Client: How does a small helical binder hold a surface where acidic and basic side chains lie among aromatic rings and small polar groups? Covering a ring sheds water favorably, but covering a charge is costly unless it finds a partner. My target is an SGNH hydrolase-type esterase domain-containing protein from sea anemones (Actiniaria).

The target sequence is: MTQTARKLRILAFGDSLTQGETYNSTTYLPYTTRLRELMEKNGFGCFDLDNAGITGEFVRDELINRLPGILEKQGPYDLVVILGGTNDLSTHKTGDEEALYKGIVQLHELSLKHGAKTLLLTMPESDFFYKDLAATGTSYVKEEGEKGRVTVNEMLREFARKCEGVYLCDIEKAIPQRSLNEEKLDLYWDDGLHFTPEGYNKMAEVIFDTIKQVNWD

The starting minibinder is: MTFKEADQRVVALQRIVVGLSNLAAAKAGDPELHAEIEALFDEFWPKFEEAKAELQAEWEKRYVPGQDVPE

In silico complex, binder last:
Amino acid sequence: MTQTARKLRILAFGDSLTQGETYNSTTYLPYTTRLRELMEKNGFGCFDLDNAGITGEFVRDELINRLPGILEKQGPYDLVVILGGTNDLSTHKTGDEEALYKGIVQLHELSLKHGAKTLLLTMPESDFFYKDLAATGTSYVKEEGEKGRVTVNEMLREFARKCEGVYLCDIEKAIPQRSLNEEKLDLYWDDGLHFTPEGYNKMAEVIFDTIKQVNWD
Amino acid sequence: MTFKEADQRVVALQRIVVGLSNLAAAKAGDPELHAEIEALFDEFWPKFEEAKAELQAEWEKRYVPGQDVPE
Repeated sequence: MTQTARKLRILAFGDSLTQGETYNSTTYLPYTTRLRELMEKNGFGCFDLDNAGITGEFVRDELINRLPGILEKQGPYDLVVILGGTNDLSTHKTGDEEALYKGIVQLHELSLKHGAKTLLLTMPESDFFYKDLAATGTSYVKEEGEKGRVTVNEMLREFARKCEGVYLCDIEKAIPQRSLNEEKLDLYWDDGLHFTPEGYNKMAEVIFDTIKQVNWD
Repeated sequence: MTFKEADQRVVALQRIVVGLSNLAAAKAGDPELHAEIEALFDEFWPKFEEAKAELQAEWEKRYVPGQDVPE
């Protein structure tokens, strides 16, 4: 039996930051649009790049339950790019840091079990609704969510360093929010949670740089 | 219901439940008001969960591998 030429297959999996939501849900400009362009221009040949982002999804509920079906029905994938967890940390019903960490690790371990390597994207900074709340005279950054993001991201960096087949893509550090001057903040960040199109394009560039380092065997 | 309508409903309900969660934390020092905010959170949480389930169903109807933006 003649085997068809092998084609690199990549899945982008996550929530609104993978779906590419921006401008108050009026536009979708995901990082996968620019990532496809970058891969085409840089000699990756024929490949698939599937975007399975869905707005609002939690790791512990939606992402954990949705990934197995995608891998079974649409797989195998050579690479799964995973970004999740910001939604989990945003409410009183967010689990503790250990539970979120384990949920994200489970996504990576499932992907590895199905024969894919993974990119682990750290959770970006977020300031949920800061522009929406300013008009009310209320400004609230939930310290528990902030501390949770920092703690879980550090645990994830350690996991990526130790786990073969998992490649760290440190979006949190590559595209900061609170340390940016106003010009850069406005360039990359729409509403404190979602990126602008330029922010998603920058995210694609960071992801592409990590993809170039992947050992495909 | 269109994919964008389902998505916008999730966004709206998410803003409500996250806002109530933040407000509950900010008003923890006023037990009566805090309890009222928590009751509103509990009222809207199932609506948010339902909206997410509906959005996932609409996504599954439209999902085409290789497509970046749902039609």

Consultant: That has to be worked out position by position. All structures and binding effects here are computational predictions, with no experimental measurement behind them. Each mutant is built on the best design so far, the reference, and judged against it.

Client: Start with the binder's first helix. Is R15→Q good or bad for predicted binding?

Consultant: Bad, and by a large predicted margin. The binder's R15 forms salt bridges with the target's D132 and D191, whereas glutamine finds no lasting partner. These acidic residues probably call for a positive charge on a long side chain, and glutamine is shorter and neutral. The starting design remains the reference.

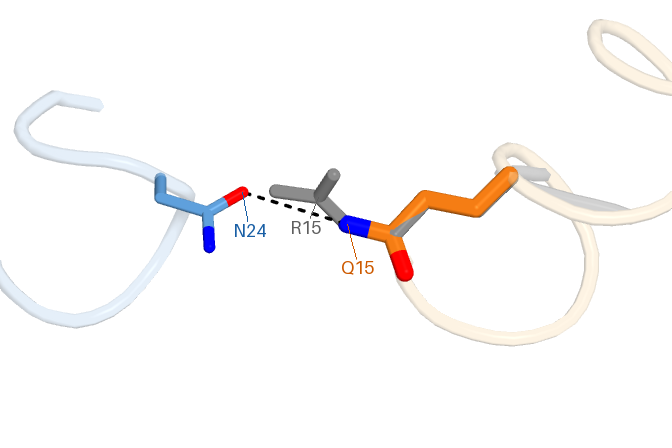
R15→Q near target N24, with the old binder overlaid on the new pose, the old side chain gray, the new one orange and the target blue. Each close-up shows one of several predicted models, with close polar atoms joined by dashes; the description keeps to bonds found in a majority of the models.

Client: Is V69→G expected to strengthen the binder's hold?

Consultant: No, predicted binding stays roughly where it is. V69, in the binder's tail loop, rests against target Y28 and P30, and glycine gives up those contacts. They apparently contribute little, but removing them brings no gain, so valine stays.

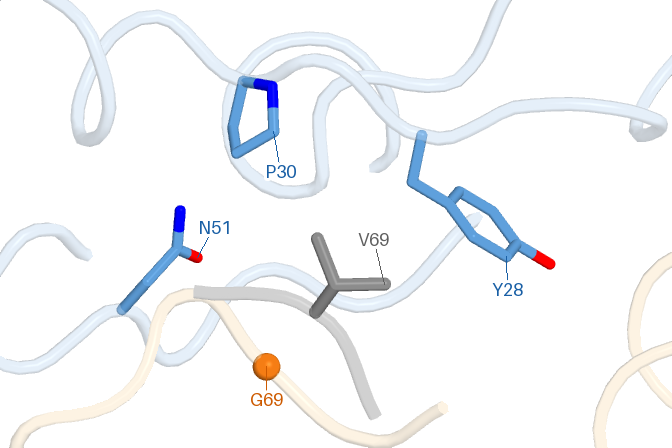
V69→G with target Y28, P30 and N51.

Client: Does V10→L weaken binding in the model?

Consultant: Yes, modelled binding is far weaker. V10, on the first helix, sits against target T55, and with leucine the binder has no reliably predicted placement. The larger side chain may not fit where the helix runs close to the target, though without a dependable structure that is a guess. V10 is kept.

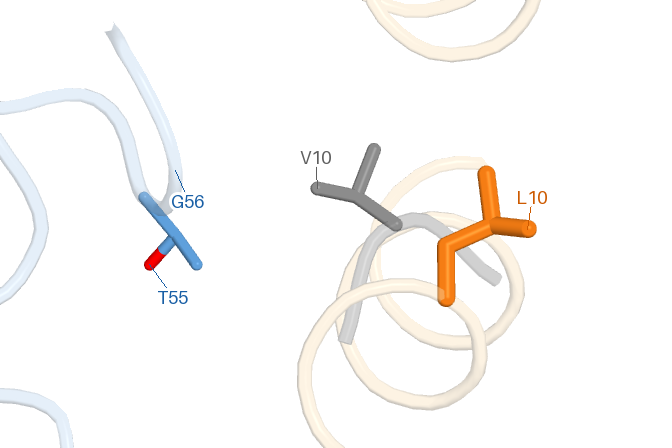
V10→L with target T55 and G56.

Client: For the Q56→L mutant, which way does computed binding move, if at all?

Consultant: Upward: computed binding improves. Q56, on the second helix, lies against target R66, while leucine only grazes target I54, E57 and R66. Farther along, binder Y63 gains a contact with target A52. Leucine favors helices and may help this end of the binder settle, but its own light contacts do not explain the gain. This mutant becomes the reference.

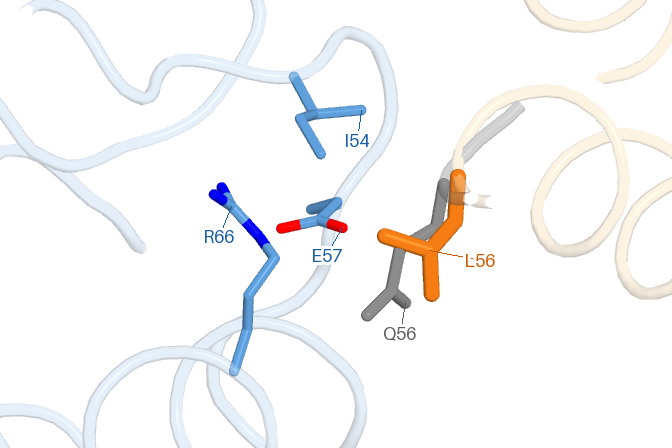
Q56→L with target I54, E57 and R66.

Client: Predict the direction in which K4→I shifts affinity.

Consultant: Downward; predicted affinity drops sharply. In the reference, K4 near the start of the first helix donates a hydrogen bond to the backbone of target T26. The mutant yields no trustworthy arrangement of the complex. Isoleucine's branched, nonpolar side chain cannot donate that bond, so lysine's reach and polar tip may both matter. K4 stays.

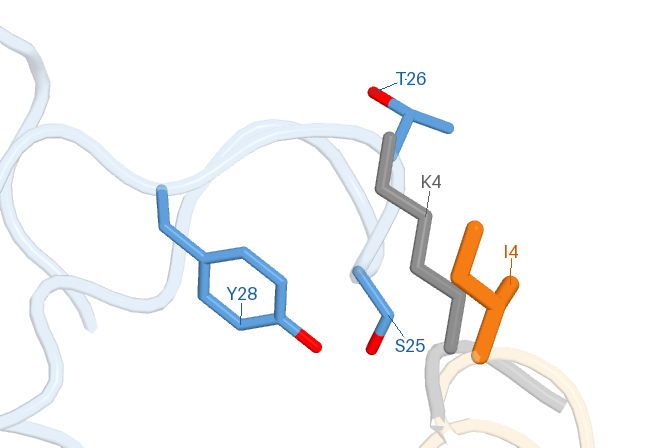
K4→I overlaid on the reference pose, with target S25, T26 and Y28.

Client: Good or bad for modelled binding: R15→I?

Consultant: Bad; the prediction is far worse. Arginine's salt bridges to target D132 and D191 are impossible for isoleucine, and the binder's position becomes uncertain. A polar and a nonpolar replacement both fare poorly, which suggests that what they lack is arginine's charge or length. The reference keeps R15.

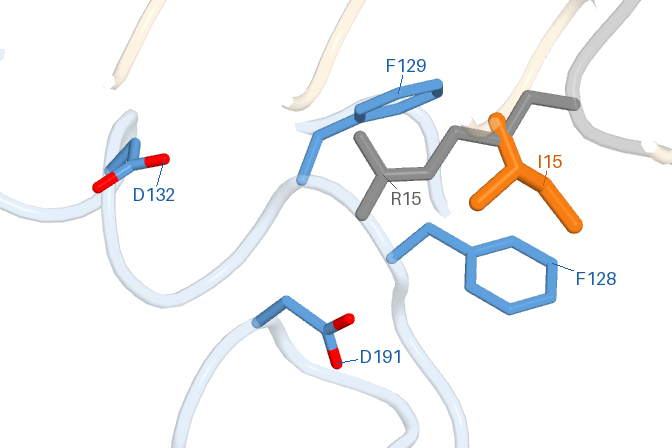
R15→I with target F128, F129, D132 and D191.

Client: Does K52→H strengthen the predicted hold on the target?

Consultant: No, predicted binding gets much weaker. K52, on the second helix, forms a salt bridge with target E62. Histidine still touches E62 and hydrogen-bonds to target E57, but the salt bridge is gone, as is the contact between binder Y63 and target A52. Binder E49 also ceases to crowd the like charge of E62, without rescuing the mutant. Being shorter and mostly neutral, histidine is probably a poor substitute beside these glutamates. Lysine stays.

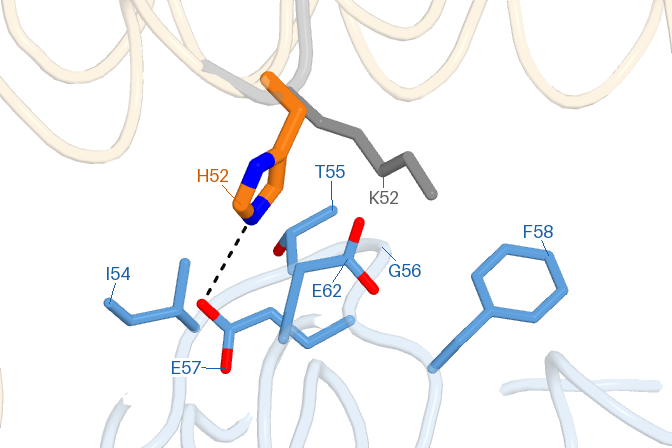
K52→H with target residues including E57, F58 and E62.

Client: Is F48→Q expected to weaken binding?

Consultant: Yes, the expected loss is large. F48, on the second helix, lies against the ring of target F58, and with glutamine no convincing bound structure emerges. Aromatic rings in contact shield each other from water, and a polar amide presumably cannot provide that cover. F48 is retained.

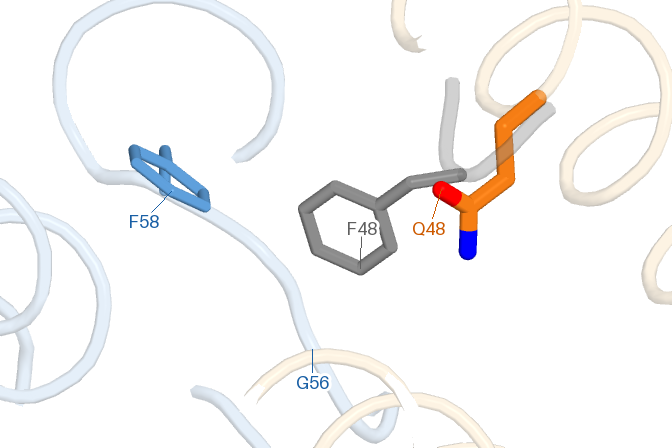
F48→Q overlaid on the reference pose, with target G56 and F58.

Client: For E49→M, what is the direction of any predicted change?

Consultant: Upward: predicted binding improves. E49, on the second helix, holds its negative charge close to target E62. Methionine removes that charge and lies against target F58, so it plausibly trades repulsion for nonpolar contact.

The wider interface shifts too. Binder K52 gains a hydrogen bond to the backbone of target G56, and binder E38 meets target H92. Meanwhile, the binder's V10, Q14 and R15 lose their respective contacts with target T55, F128 and D191. The gain therefore cannot be pinned on a single contact. The reference now carries Q56→L + E49→M.

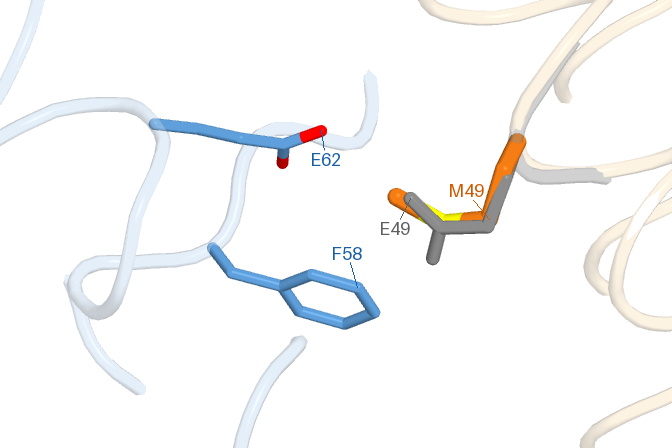
E49→M with target F58 and E62.

Client: Which way would you predict F41→N shifts affinity?

Consultant: Downward; affinity is predicted to drop. F41, on the second helix, covers the target loop at T91, H92 and K93, while asparagine makes no persistent contact. Binder S21 also loses contacts with that loop, and binder F3 leaves target Y28. Binder R15 regains target D191 and binder V18 meets target F128, evidently without compensating. The broad ring probably helps seat the binder on the loop, and it stays.

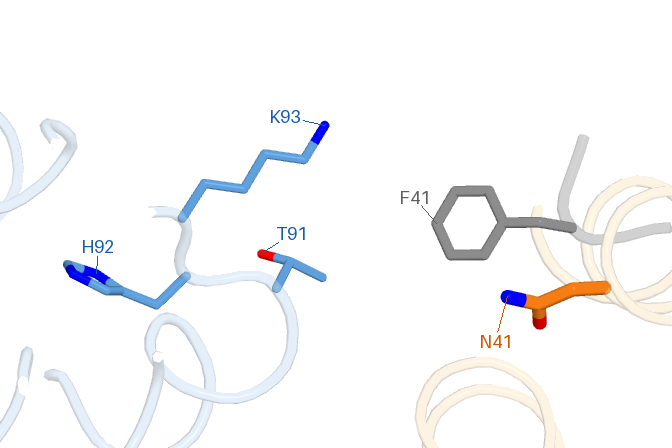
F41→N with target T91, H92 and K93.

Client: Is W45→F good or bad in the predictions?

Consultant: Neither; computed binding is about the same. W45, on the second helix, touches target F58, K93 and T94. Phenylalanine keeps F58 and T94, while K93 forms salt bridges with binder E38 and D42. A smaller ring seems adequate, perhaps helped by those charge pairs, but the reference keeps tryptophan.

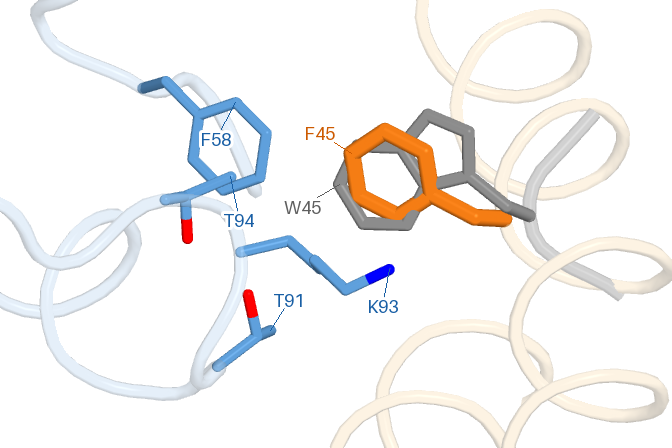
W45→F with target F58, T91, K93 and T94.

Client: Does Q67→H strengthen modelled binding?

Consultant: No, modelled binding hardly moves. In this tail position, glutamine and histidine alike only brush target N51. Neither seems engaged enough for its chemistry to count, and the mutation is not carried forward.

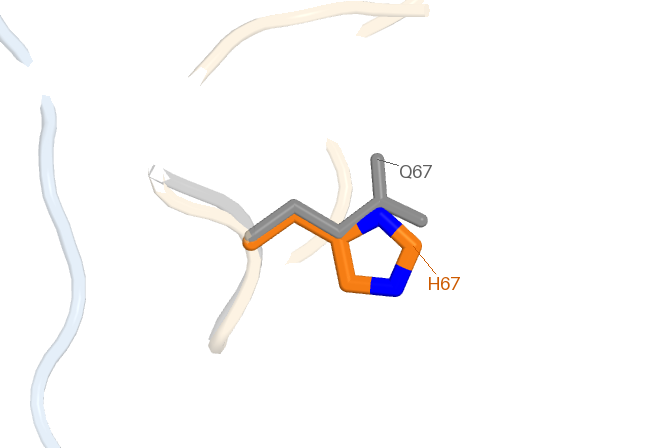
Q67→H, with no target residue near enough to be drawn.

Client: Is N22→S predicted to weaken binding?

Consultant: No, binding looks unaffected in the prediction. N22, late in the first helix, touches target L133 and V141. Serine touches target S139 instead, and binder R15 recovers its salt bridge to target D191. This edge appears to accept either small polar side chain. N22 stays.

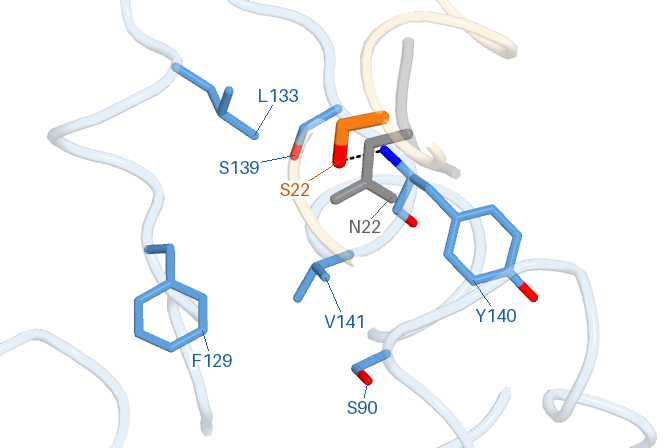
N22→S with target residues including L133, S139 and V141.

Client: For the Q8→N mutant, indicate the direction of any computed change.

Consultant: There is no clear change in computed binding. Q8, on the first helix, rests on target S25, which the shorter asparagine scarcely reaches. Binder V11 picks up contact with S25, and binder K4 exchanges its hydrogen bond to target T26 for a salt bridge with target E21. That suggests K4 can serve with either polar partner. The reference is unchanged.

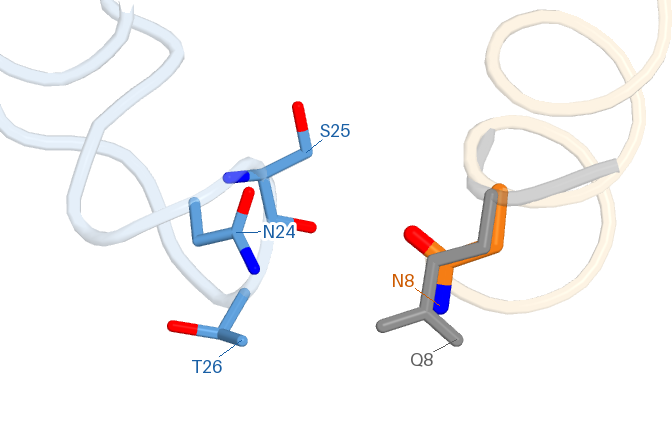
Q8→N with target N24, S25 and T26.

Client: And how do you predict Q8→M shifts affinity?

Consultant: In neither direction; expected affinity is about level. Methionine rests on target S25 as glutamine does. Binder K4 again switches from target T26 to E21, while binder V11 and V18 gain target S25 and F128, respectively. Position 8 apparently has no special need for an amide, though glutamine remains in the reference.

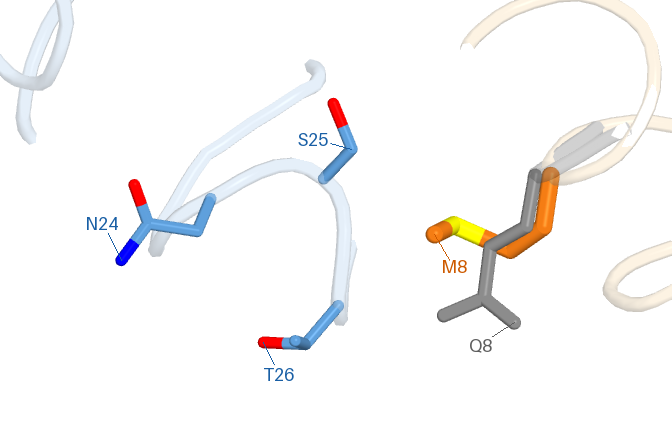
Q8→M with target N24, S25 and T26.

Client: Good or bad for predicted binding: V11→I?

Consultant: Neither good nor bad, as predicted. V11, on the first helix, only skims target E21, S25 and T55, and isoleucine makes fuller contact with E21 and T55. Binder R15 regains target D191, while binder K52 sits less snugly against target E62. Extra hydrocarbon against these polar residues probably earns little, and valine stays.

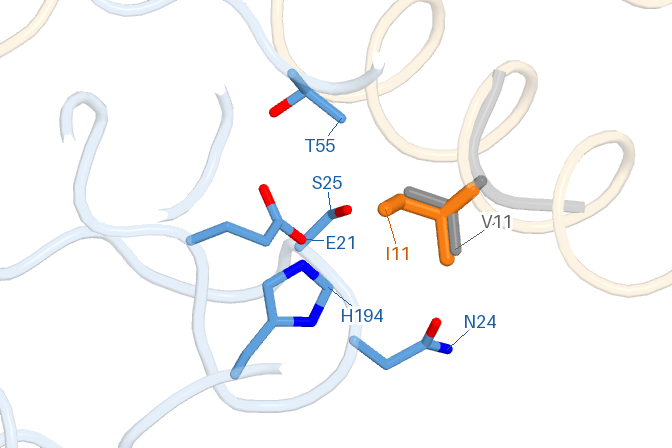
V11→I with target residues including E21, S25 and T55.

Client: Which design is best overall?

Consultant: The one carrying Q56→L + E49→M. It is predicted to bind far better than the starting design, and its interface is modelled with confidence.

Its sequence is: MTFKEADQRVVALQRIVVGLSNLAAAKAGDPELHAEIEALFDEFWPKFMEAKAELLAEWEKRYVPGQDVPE

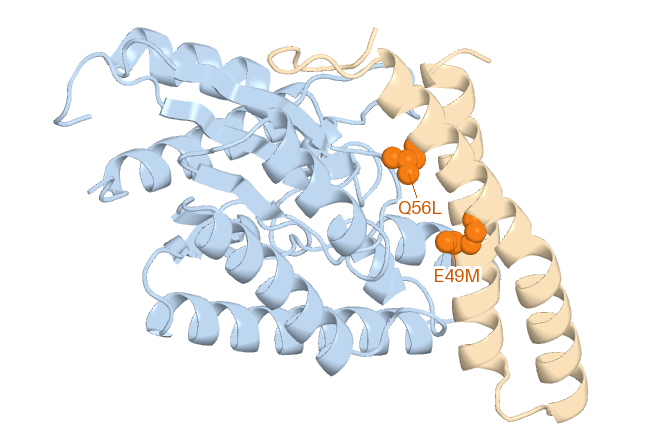
The whole final complex, with the target pale blue, the binder pale orange and the side chains from Q56→L + E49→M as orange spheres.

Client: So what does this target want from a binder?

Consultant: The predictions favor a largely nonpolar face on the binder's second helix. That means aromatic F41 over the target's T91 to K93 loop, and F48, M49 and either tryptophan or phenylalanine at 45 around target F58. Leucine is preferred to glutamine at 56, for reasons the contacts leave unclear.

They also favor long, positive side chains on the binder: R15 toward target D132, K52 toward target E62, and K4 toward target T26 or E21. The additional bridge from R15 to target D191 comes and goes without tracking the outcome. Binder D7, Q14 and D68 make polar contacts and L55 and W59 nonpolar ones, but no mutant tests their importance. Binder positions 8, 11, 22, 67 and 69 tolerate the replacements tried, without predicted gain.

What the predictions disfavor is replacing those positive residues with shorter, neutral ones, putting amides in place of the rings at 41 and 48, enlarging V10 to leucine, or leaving a negative charge at 49 beside the target's E62.